The binder covered a patch of strands, loops and helix edges on a laccase domain-containing protein from Verrucomicrobiota, where exposed nonpolar side chains lay among charged ones. No experiment stands behind the structures or rankings below; all are computed predictions.

Target sequence: MKPWNAPPGTGPRSWEFFPSLTAKKLPHGFSLRTSVIDRAPPLADLGIDPDRVVEAEQPHGDRIAFVEDAACRLYSGVDGLLTECRGVALKIRVADCAAVYLFDPEIPAIGLVHSGRRGSEARIVVKAIEGFRKRWSTPAERLIVQISPCIRPPHYEVDFARQIREQARSLGVRSLFDCGTCTACHLDRYFSYRAEKGKTGRMWAVAMLAP

Starting design, a 94-residue minibinder: NKDKKISNDAEDALSQLIQNIGYFLLEKSEESKKKGLEKADKFNEAVDEIKKLKNVDKSSVEAQLKVYDELLKFLEDEPEVKEKRKKITKKFYN

Computed backbone of the complex, before any changes:
């Protein structure tokens, strides 16, 4: 039984867990709409210390930061974060844009990248995969890559999730996972900026190497 | 040394099927377990079809199957999941 699984209960779940990352026993989560109605998503469900969460500014660019500790809680000018530090949680906020989880199980090291239309056109996922190669000599075929729920055709005119998959695949990623879920199709579970005309919350995407 | 590859659409369909199976099996309700096992049967059919392909680079499918096997191993406290895992291991690695 993995410690980041949602506790047993009768209420709505706060977090979605990706089978690909659960299979690798990686602490992670993608928050659901019901988890943020009146409060922040419950990080304690994931074993995450809220004082050790590091966030990206997400200006919709293509820059990546390497996180070496939890001292800097917000990285300016970046849309992606990579780390090998245990007990430091990475966080990306999304509504319609993809959060891309990257995991090298051998180092181990993780990454979390914000990629919507602009980030995918700028190939931020390529920059993240190259970051793993440069920092840790990670071959792309060893990475586990998971694409979150995000907006998709026909509810959005650009299939940036397909662009992300093609970019990762072109660099040699073999363990590439995408469930195909469109946020605009499931407003009972997700926020969608496009479907709700800009009046909506944000899902939190989080990942951590266990301490 | 050119190898033919599984199409991108087929790889996407397999990754989506693995995700859907995982979602249903992780819910741990009887209704969800039933749906997950139905999808696992469909996945086994897809694996059978891929195994028949000749002169095709199957490395991405093999990597996805390893993750799927690890997921099923995580869930082996359910006998029906254990049976599905044994079928996949037998069909792909033998």
């Amino acid at each position: 039984m993995k410690p980041w699984n949602a506790p047993p209960g009768t209420g709505p779940r706060s977090w979605e867990f990706f089978p690909s990352l659960t299979a690798k026993k990686l602490p992670h989560g993608f928050s659901l709409r019901t988890s943020v109605i009146d409060r922040a998503p419950p990080l304690a469900d994931l074993g995450i210390d809220p004082d050790r969460v590091v966030e990206a500014e997400q200006p919709h660019g293509d820059r990546i930061a390497f996180v070496e500790d939890a001292a800097c809680r917000l990285y300016s000018g970046v849309d992606g974060l990579l780390t090998e530090c245990r007990g430091v949680a990475l966080k990306i906020r999304v509504a319609d844009c993809a959060a891309v989880y990257l995991f090298d199980p051998e180092i181990p090291a993780i990454g979390l990248v914000h990629s919507g239309r602009r980030g995918s056109e700028a190939r931020i996922v390529v920059k993240a995969i190259e970051g793993f190669r440069k920092r840790w000599s990670t071959p792309a075929e060893r990475l586990i890559v998971q694409i979150s729920p995000c907006i998709r055709p026909p509810h959005y005119e650009v299939d940036f999730a397909r662009q992300i998959r093609e970019q990762a695949r072109s660099l040699g990623v073999r363990s590439l996972f995408d469930c195909g879920t469109c946020t605009a199709c499931h407003l009972d579970r997700y926020f969608s900026y496009r479907a709700e005309k800009g009046k909506t919350g944000r899902m939190w995407a989080v990942a951590m190497l266990a301490p | 040394n050119k190898d033919k590859k599984i199409s991108n659409d087929a790889e996407d369909a397999l990754s989506q099927l693995i995700q859907n199976i995982g979602y249903f099996l992780l819910e741990k309700s009887e209704e969800s377990k039933k749906k997950g096992l139905e999808k696992a049967d469909k996945f086994n059919e897809a694996v059978d079809e891929i195994k028949k392909l000749k002169n095709v680079d199957k490395s991405s499918v093999e990597a996805q199957l390893k993750v799927y096997d690890e997921l099923l191993k995580f869930l082996e406290d359910e006998p029906e999941v254990k049976e599905k895992r044994k079928k996949i291991t037998k069909k792909f690695y033998n």

Binder helices 1 and 3 lay over the target's Pro19 and Phe177, and acidic residues on helix 1 paired with target arginines, including Arg165 and Arg169. Each mutant was made from and compared with the reference, meaning the best design so far. Edited residues always belong to the binder, and their contact partners to the target.

The first mutant was Gln19→His/Leu26→Gln, both on helix 1. Gln19 had hydrogen-bonded to Gln146 and rested on Cys179, while Leu26 had touched Pro19. The mutant ranked better and became the reference. In a shifted pose, His19 hydrogen-bonded to Glu16 and Thr181 and lay against Phe18 and Cys179. Gln26 settled on Trp4 and Phe17 and hydrogen-bonded to Arg13. An amide plausibly suited this partly polar site better than leucine, although neither edit was tested alone.

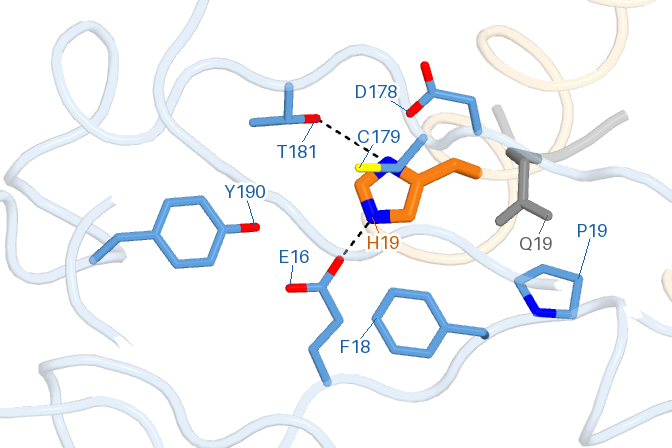
Gln19→His, with the old side chain gray, the new one orange, and target residues including Glu16, Phe18, Cys179 and Thr181 blue. These views use one predicted model apiece and draw its polar contacts as dashes; some don't hold up in repeat predictions, and the text doesn't count them.

Lys5→Glu/Gln16→Arg changed two more helix 1 residues. Lys5 had no lasting partner, and Gln16 had lain against Cys179 and Gly180. By the score, this mutant was far inferior. It could not be placed reliably on the target, so no contacts were available to explain the loss.

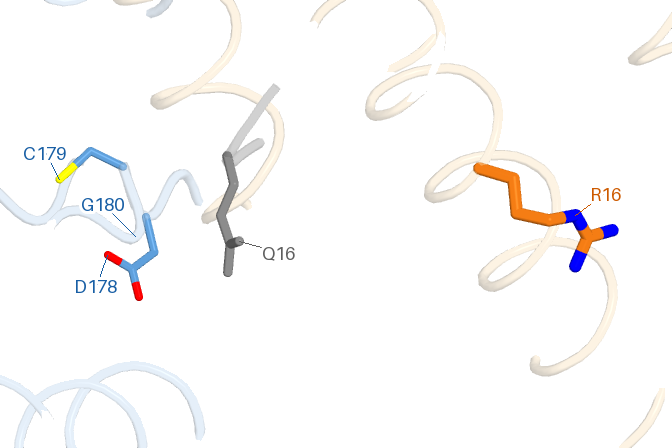
Gln16→Arg, overlaid on the reference pose beside target Asp178, Cys179 and Gly180.

In Asn8→Tyr/Glu11→Lys/Phe74→Glu, the edits replaced two partners of Arg169, the hydrogen-bonded Asn8 and the salt-bridged Glu11, along with helix 3's contact to Thr22. The ranking was essentially unchanged, and the reference was kept. Tyr8 leaned on Arg169, Lys11 found no stable partner, and Glu74 touched Trp4 and formed a salt bridge with Lys2. The new ion pair may have offset the lost one.

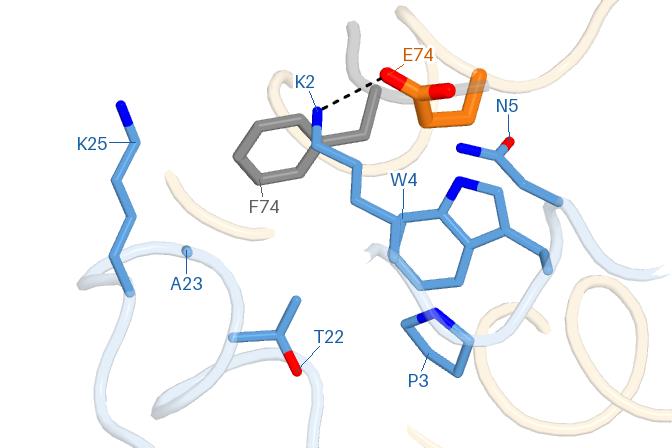
Phe74→Glu near target Lys2, Trp4 and Thr22.

Gln16→Tyr/Ala63→His put rings where Gln16 had touched Cys179 and Gly180 and where Ala63, on helix 3, had touched Ser175. It ranked far worse. Tyr16 kept the same neighbours and His63 reached Arg174, but the pose moved, breaking the hydrogen bonds from His19 to Thr181 and from Gln26 to Arg13. Added bulk at either site may have displaced the helices.

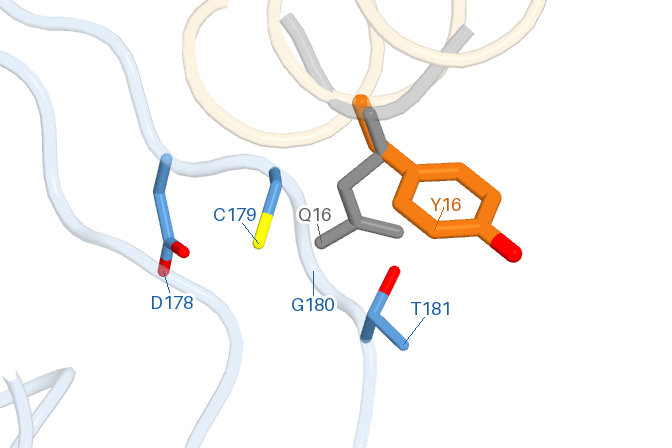
Gln16→Tyr beside the target stretch from Asp178 to Thr181.

Next came Gln26→Gly/Val67→Lys. Gln26 had engaged Trp4, Phe17 and Arg13, and Val67 on helix 3 had covered Pro19, Ser20 and Phe177. The result was far inferior to the reference. The binder adopted a different pose, with Gly26 grazing Ala23 and Lys25, and Lys67 pairing with Glu16 beside Cys179. Removing one well-connected side chain while putting a charge on a nonpolar patch probably made the earlier pose unfavourable.

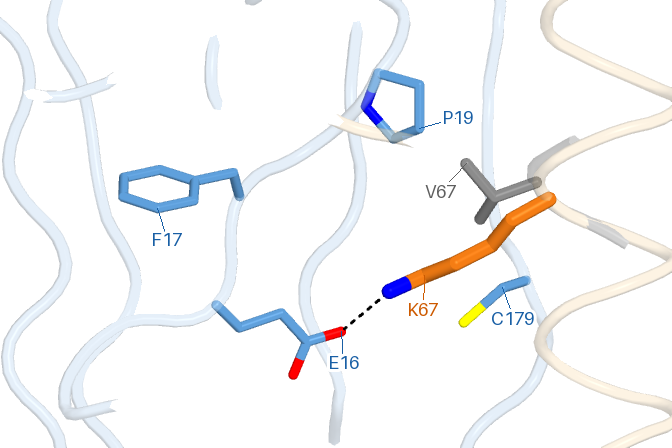
Val67→Lys near target Glu16, Pro19 and Cys179, with the old binder overlaid on the new pose.

Asn8→Tyr/Asp12→Trp/Ser59→Tyr introduced aromatics on both helices. Asn8 had hydrogen-bonded to Arg169, Asp12 had formed salt bridges with Arg165 and Arg169, and Ser59 had only brushed Arg174. This mutant ranked far worse. In a shifted pose, Tyr8 touched Glu166 and Arg169, Trp12 lay on Arg165 and Asp178, and Tyr59 had no consistent contact. Since Tyr8 had been tolerated earlier, the lost Asp12 salt bridges were the leading suspect.

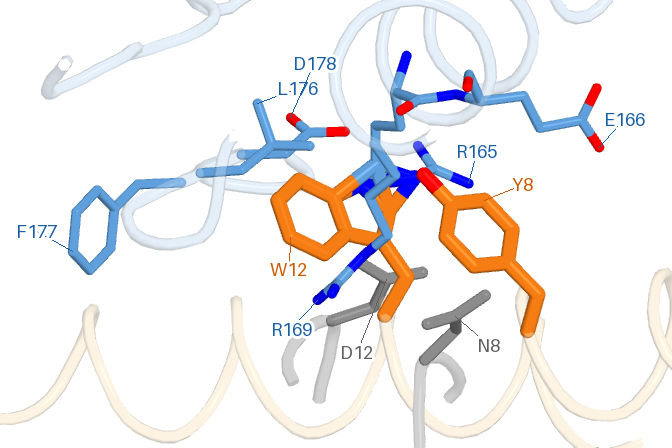
Asp12→Trp and Asn8→Tyr near target Arg165, Glu166, Arg169 and Asp178.

Asn8→Glu/His19→Gly altered Arg169's neighbour again and removed the ring that had contacted Glu16, Phe18, Cys179 and Thr181. The mutant came out about level with the reference and was not carried forward. Glu8 retained a backbone hydrogen bond to Arg169, while Gly19 scarcely reached Cys179. Binder Gln16 gained a backbone-to-backbone hydrogen bond with Asp178, which may have compensated. The histidine thus appeared dispensable here, hinting that Gln26 had mattered more in the first mutant.

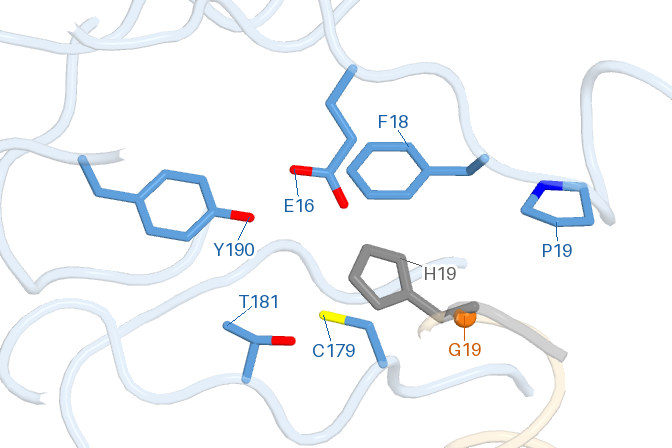
His19→Gly among target Glu16, Phe18, Cys179 and Thr181.

Ala63→His/Leu71→Val was confined to helix 3, where Ala63 had touched Ser175 and Leu71 had spanned Trp4 and Pro19. It proved far inferior by the score. His63 gained a hydrogen bond to Ser175, but Val71 no longer reached Trp4. Binder Gln64 also lost its hydrogen bond to the Leu176 backbone, and Val67 left Pro19. Enlarging one position while shortening another likely unseated the helix.

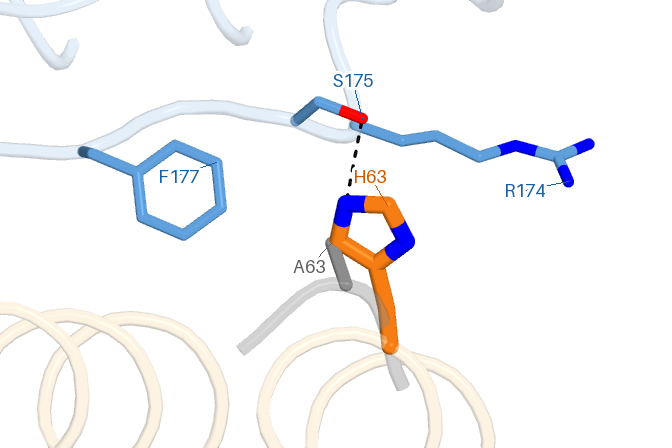
Ala63→His beside target Arg174, Ser175 and Phe177.

In Gln26→Ser/Glu27→Ala/Val67→Phe, the outgoing Gln26 had contacted Trp4, Phe17 and Arg13, Glu27 had formed a salt bridge with Arg13, and Val67 had sat over Pro19, Ser20 and Phe177. The combination ranked far worse. The pose shifted, Ser26 and Ala27 made only glancing contacts, and Phe67 lay on Lys24 and Phe177. Both the lost hold on Arg13 and an oversized ring at position 67 could have contributed.

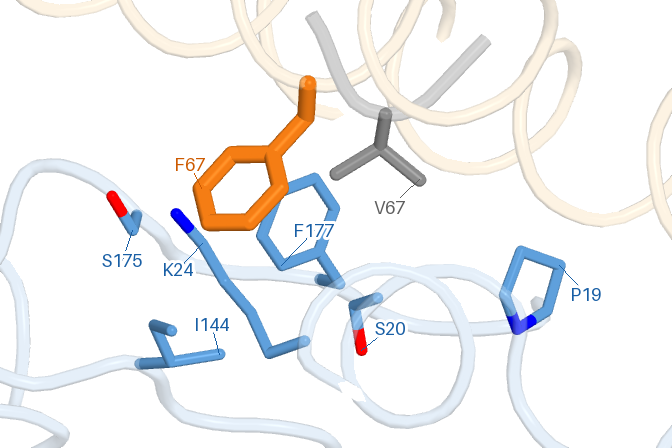
Val67→Phe near target Pro19, Ser20, Lys24 and Phe177.

Leu71→Ile/Phe74→His exchanged the leucine on Trp4 and Pro19 for its isomer, and the phenylalanine on Thr22 for a more polar ring. The score placed it far below the reference. His74 still touched Thr22, but Ile71 kept only Pro19, and the pose moved. Like valine, isoleucine branches next to the backbone and missed Trp4, suggesting that leucine's shape mattered, though neither replacement was isolated.

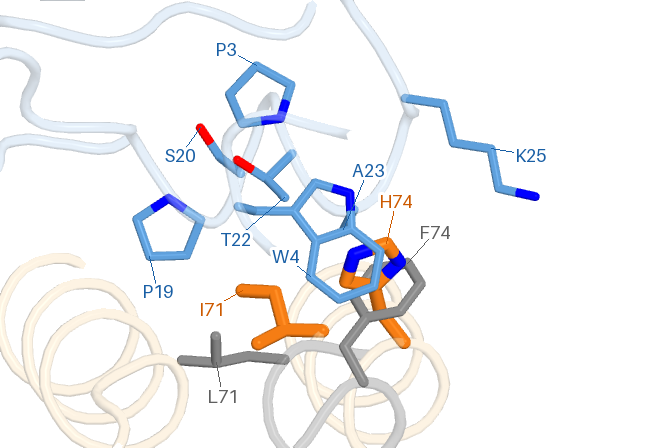
Phe74→His and Leu71→Ile near target Trp4, Pro19 and Thr22.

Tyr23→His/Ser60→Glu/Glu70→Gly followed. Tyr23 on helix 1 had lain against Arg13, Glu16 and Arg189; on helix 3, Ser60 had grazed Arg174 and Glu70 had touched Ala23. This mutant ranked far worse, and no dependable pose emerged. A smaller ring or a helix-weakening glycine might have been responsible, but there were no contacts to judge by.

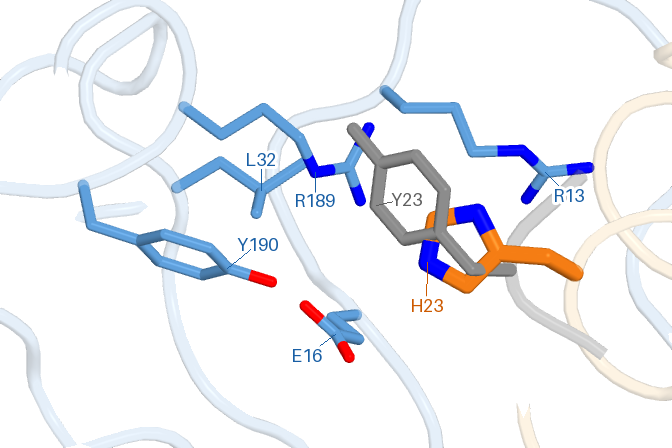
Tyr23→His with target Arg13, Glu16 and Arg189.

Asn8→Gly/Glu70→Phe replaced the asparagine hydrogen-bonded to Arg169 and the glutamate resting on Ala23. It was far inferior by the score. Its position on the target was uncertain, leaving the cause open, although glycine could have loosened helix 1.

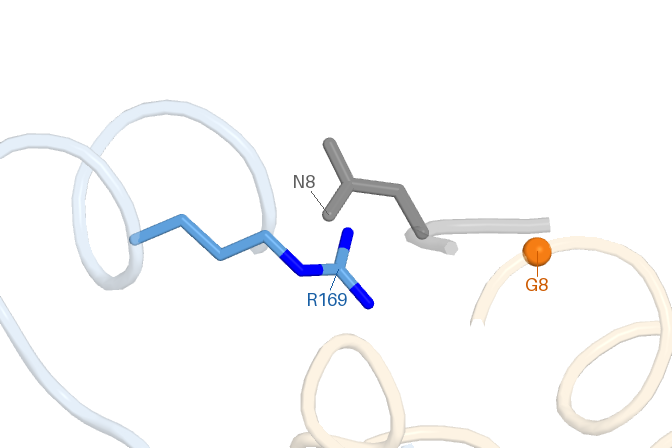
Asn8→Gly, overlaid on the reference pose beside target Arg169.

Asn8→Phe/Gln16→Asp/Phe24→Trp lay entirely on helix 1. Asn8 had engaged Arg169, Gln16 had met Cys179 and Gly180, and Phe24 had just reached Arg189. The mutant ranked far worse and gave no trustworthy pose to interpret. Arginine, tyrosine and aspartate at position 16 had now all accompanied large losses, which suggested a preference for glutamine, though each came with other edits.

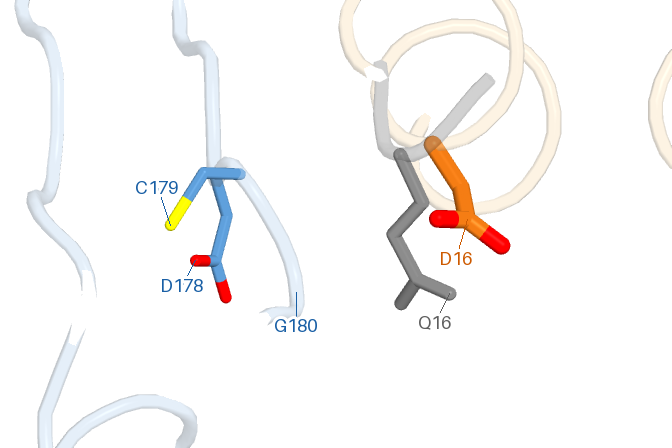
Gln16→Asp with target Asp178, Cys179 and Gly180.

In Glu11→Leu/Glu31→Asp/Arg85→Leu, the old Glu11 had formed a salt bridge with Arg169, whereas Glu31 on helix 2 and Arg85 on helix 4 had no persistent target contact. The mutant was superior by the score and became the reference. Leu11 lay against Arg169, while Asp31 and Leu85 stayed off the interface. Binder Ile18 gained contact with Phe177 and Ser60 with Arg174, although Asn8 lost its hydrogen bonds. Leucine may have suited the arginine's aliphatic stem, but indirect effects of the other two edits could not be excluded.

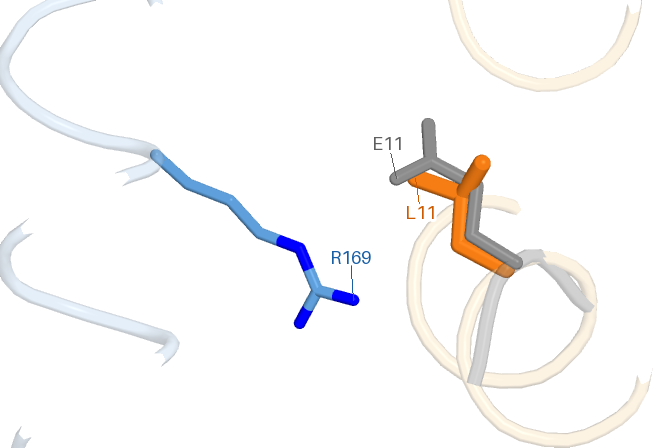
Glu11→Leu beside target Arg169.

Gln26→Ser/Ser60→Tyr/Glu70→Asp was built on this new reference. Gln26 had rested on Trp4 and Phe17 and hydrogen-bonded to Arg13 and the Phe17 backbone, Ser60 had touched Arg174, and Glu70 had skimmed Ala23. It ranked far worse. In a shifted pose, Ser26 kept only a hydrogen bond to Arg13, Tyr60 lay on Val173 and Arg174, and Asp70 remained marginal. Serine was probably too short to fill the glutamine's site, in keeping with the earlier mutants that shortened it.

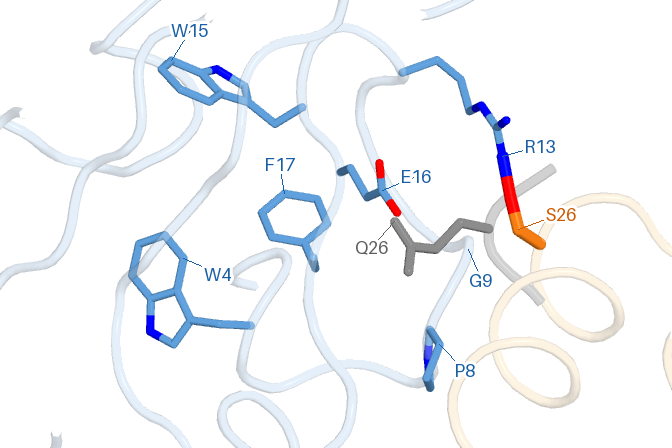
Gln26→Ser near target Trp4, Arg13 and Phe17.

The best design overall carried Glu11→Leu/Gln19→His/Leu26→Gln/Glu31→Asp/Arg85→Leu. It ranked far better than the starting design, and its interface was predicted with confidence.

Final sequence: NKDKKISNDALDALSQLIHNIGYFLQEKSEDSKKKGLEKADKFNEAVDEIKKLKNVDKSSVEAQLKVYDELLKFLEDEPEVKEKLKKITKKFYN

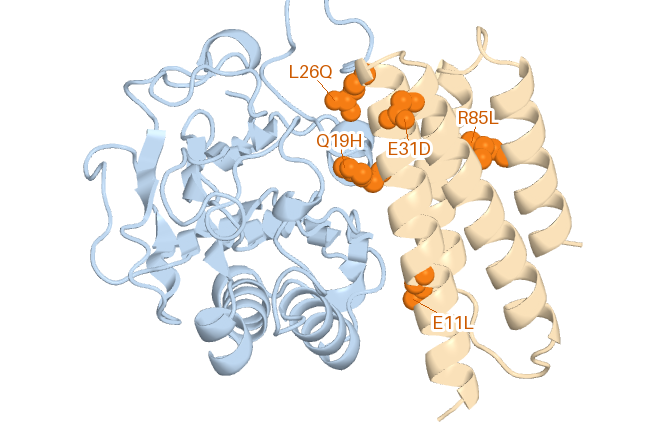
The final complex, with the target pale blue, the binder pale orange, and side chains that differ from the start shown as orange spheres.

The predictions favoured a binder with closely fitted nonpolar side chains, Ile18, Val67 and Leu71, over the target's Trp4, Pro19 and Phe177. Around them, they favoured polar residues of sufficient reach: Gln26 between Trp4, Phe17 and Arg13, Gln64 at the Leu176 backbone, Gln16 against Gly180, and an acidic Asp12 paired with Arg165 and Arg169. Tyr23 supplied a broad ring against Glu16 and Arg189. Binder positions 8, 11, 19 and 74 accepted quite different side chains in some combinations, and position 11 needed no salt bridge.

Because every mutant combined edits, the warnings for single positions remained inferences. The predictions disfavoured designs that shortened binder residue 26, replaced Asp12 or Gln16, put bulk at 63, put a charge or large ring at 67, or placed a β-branched residue at 71.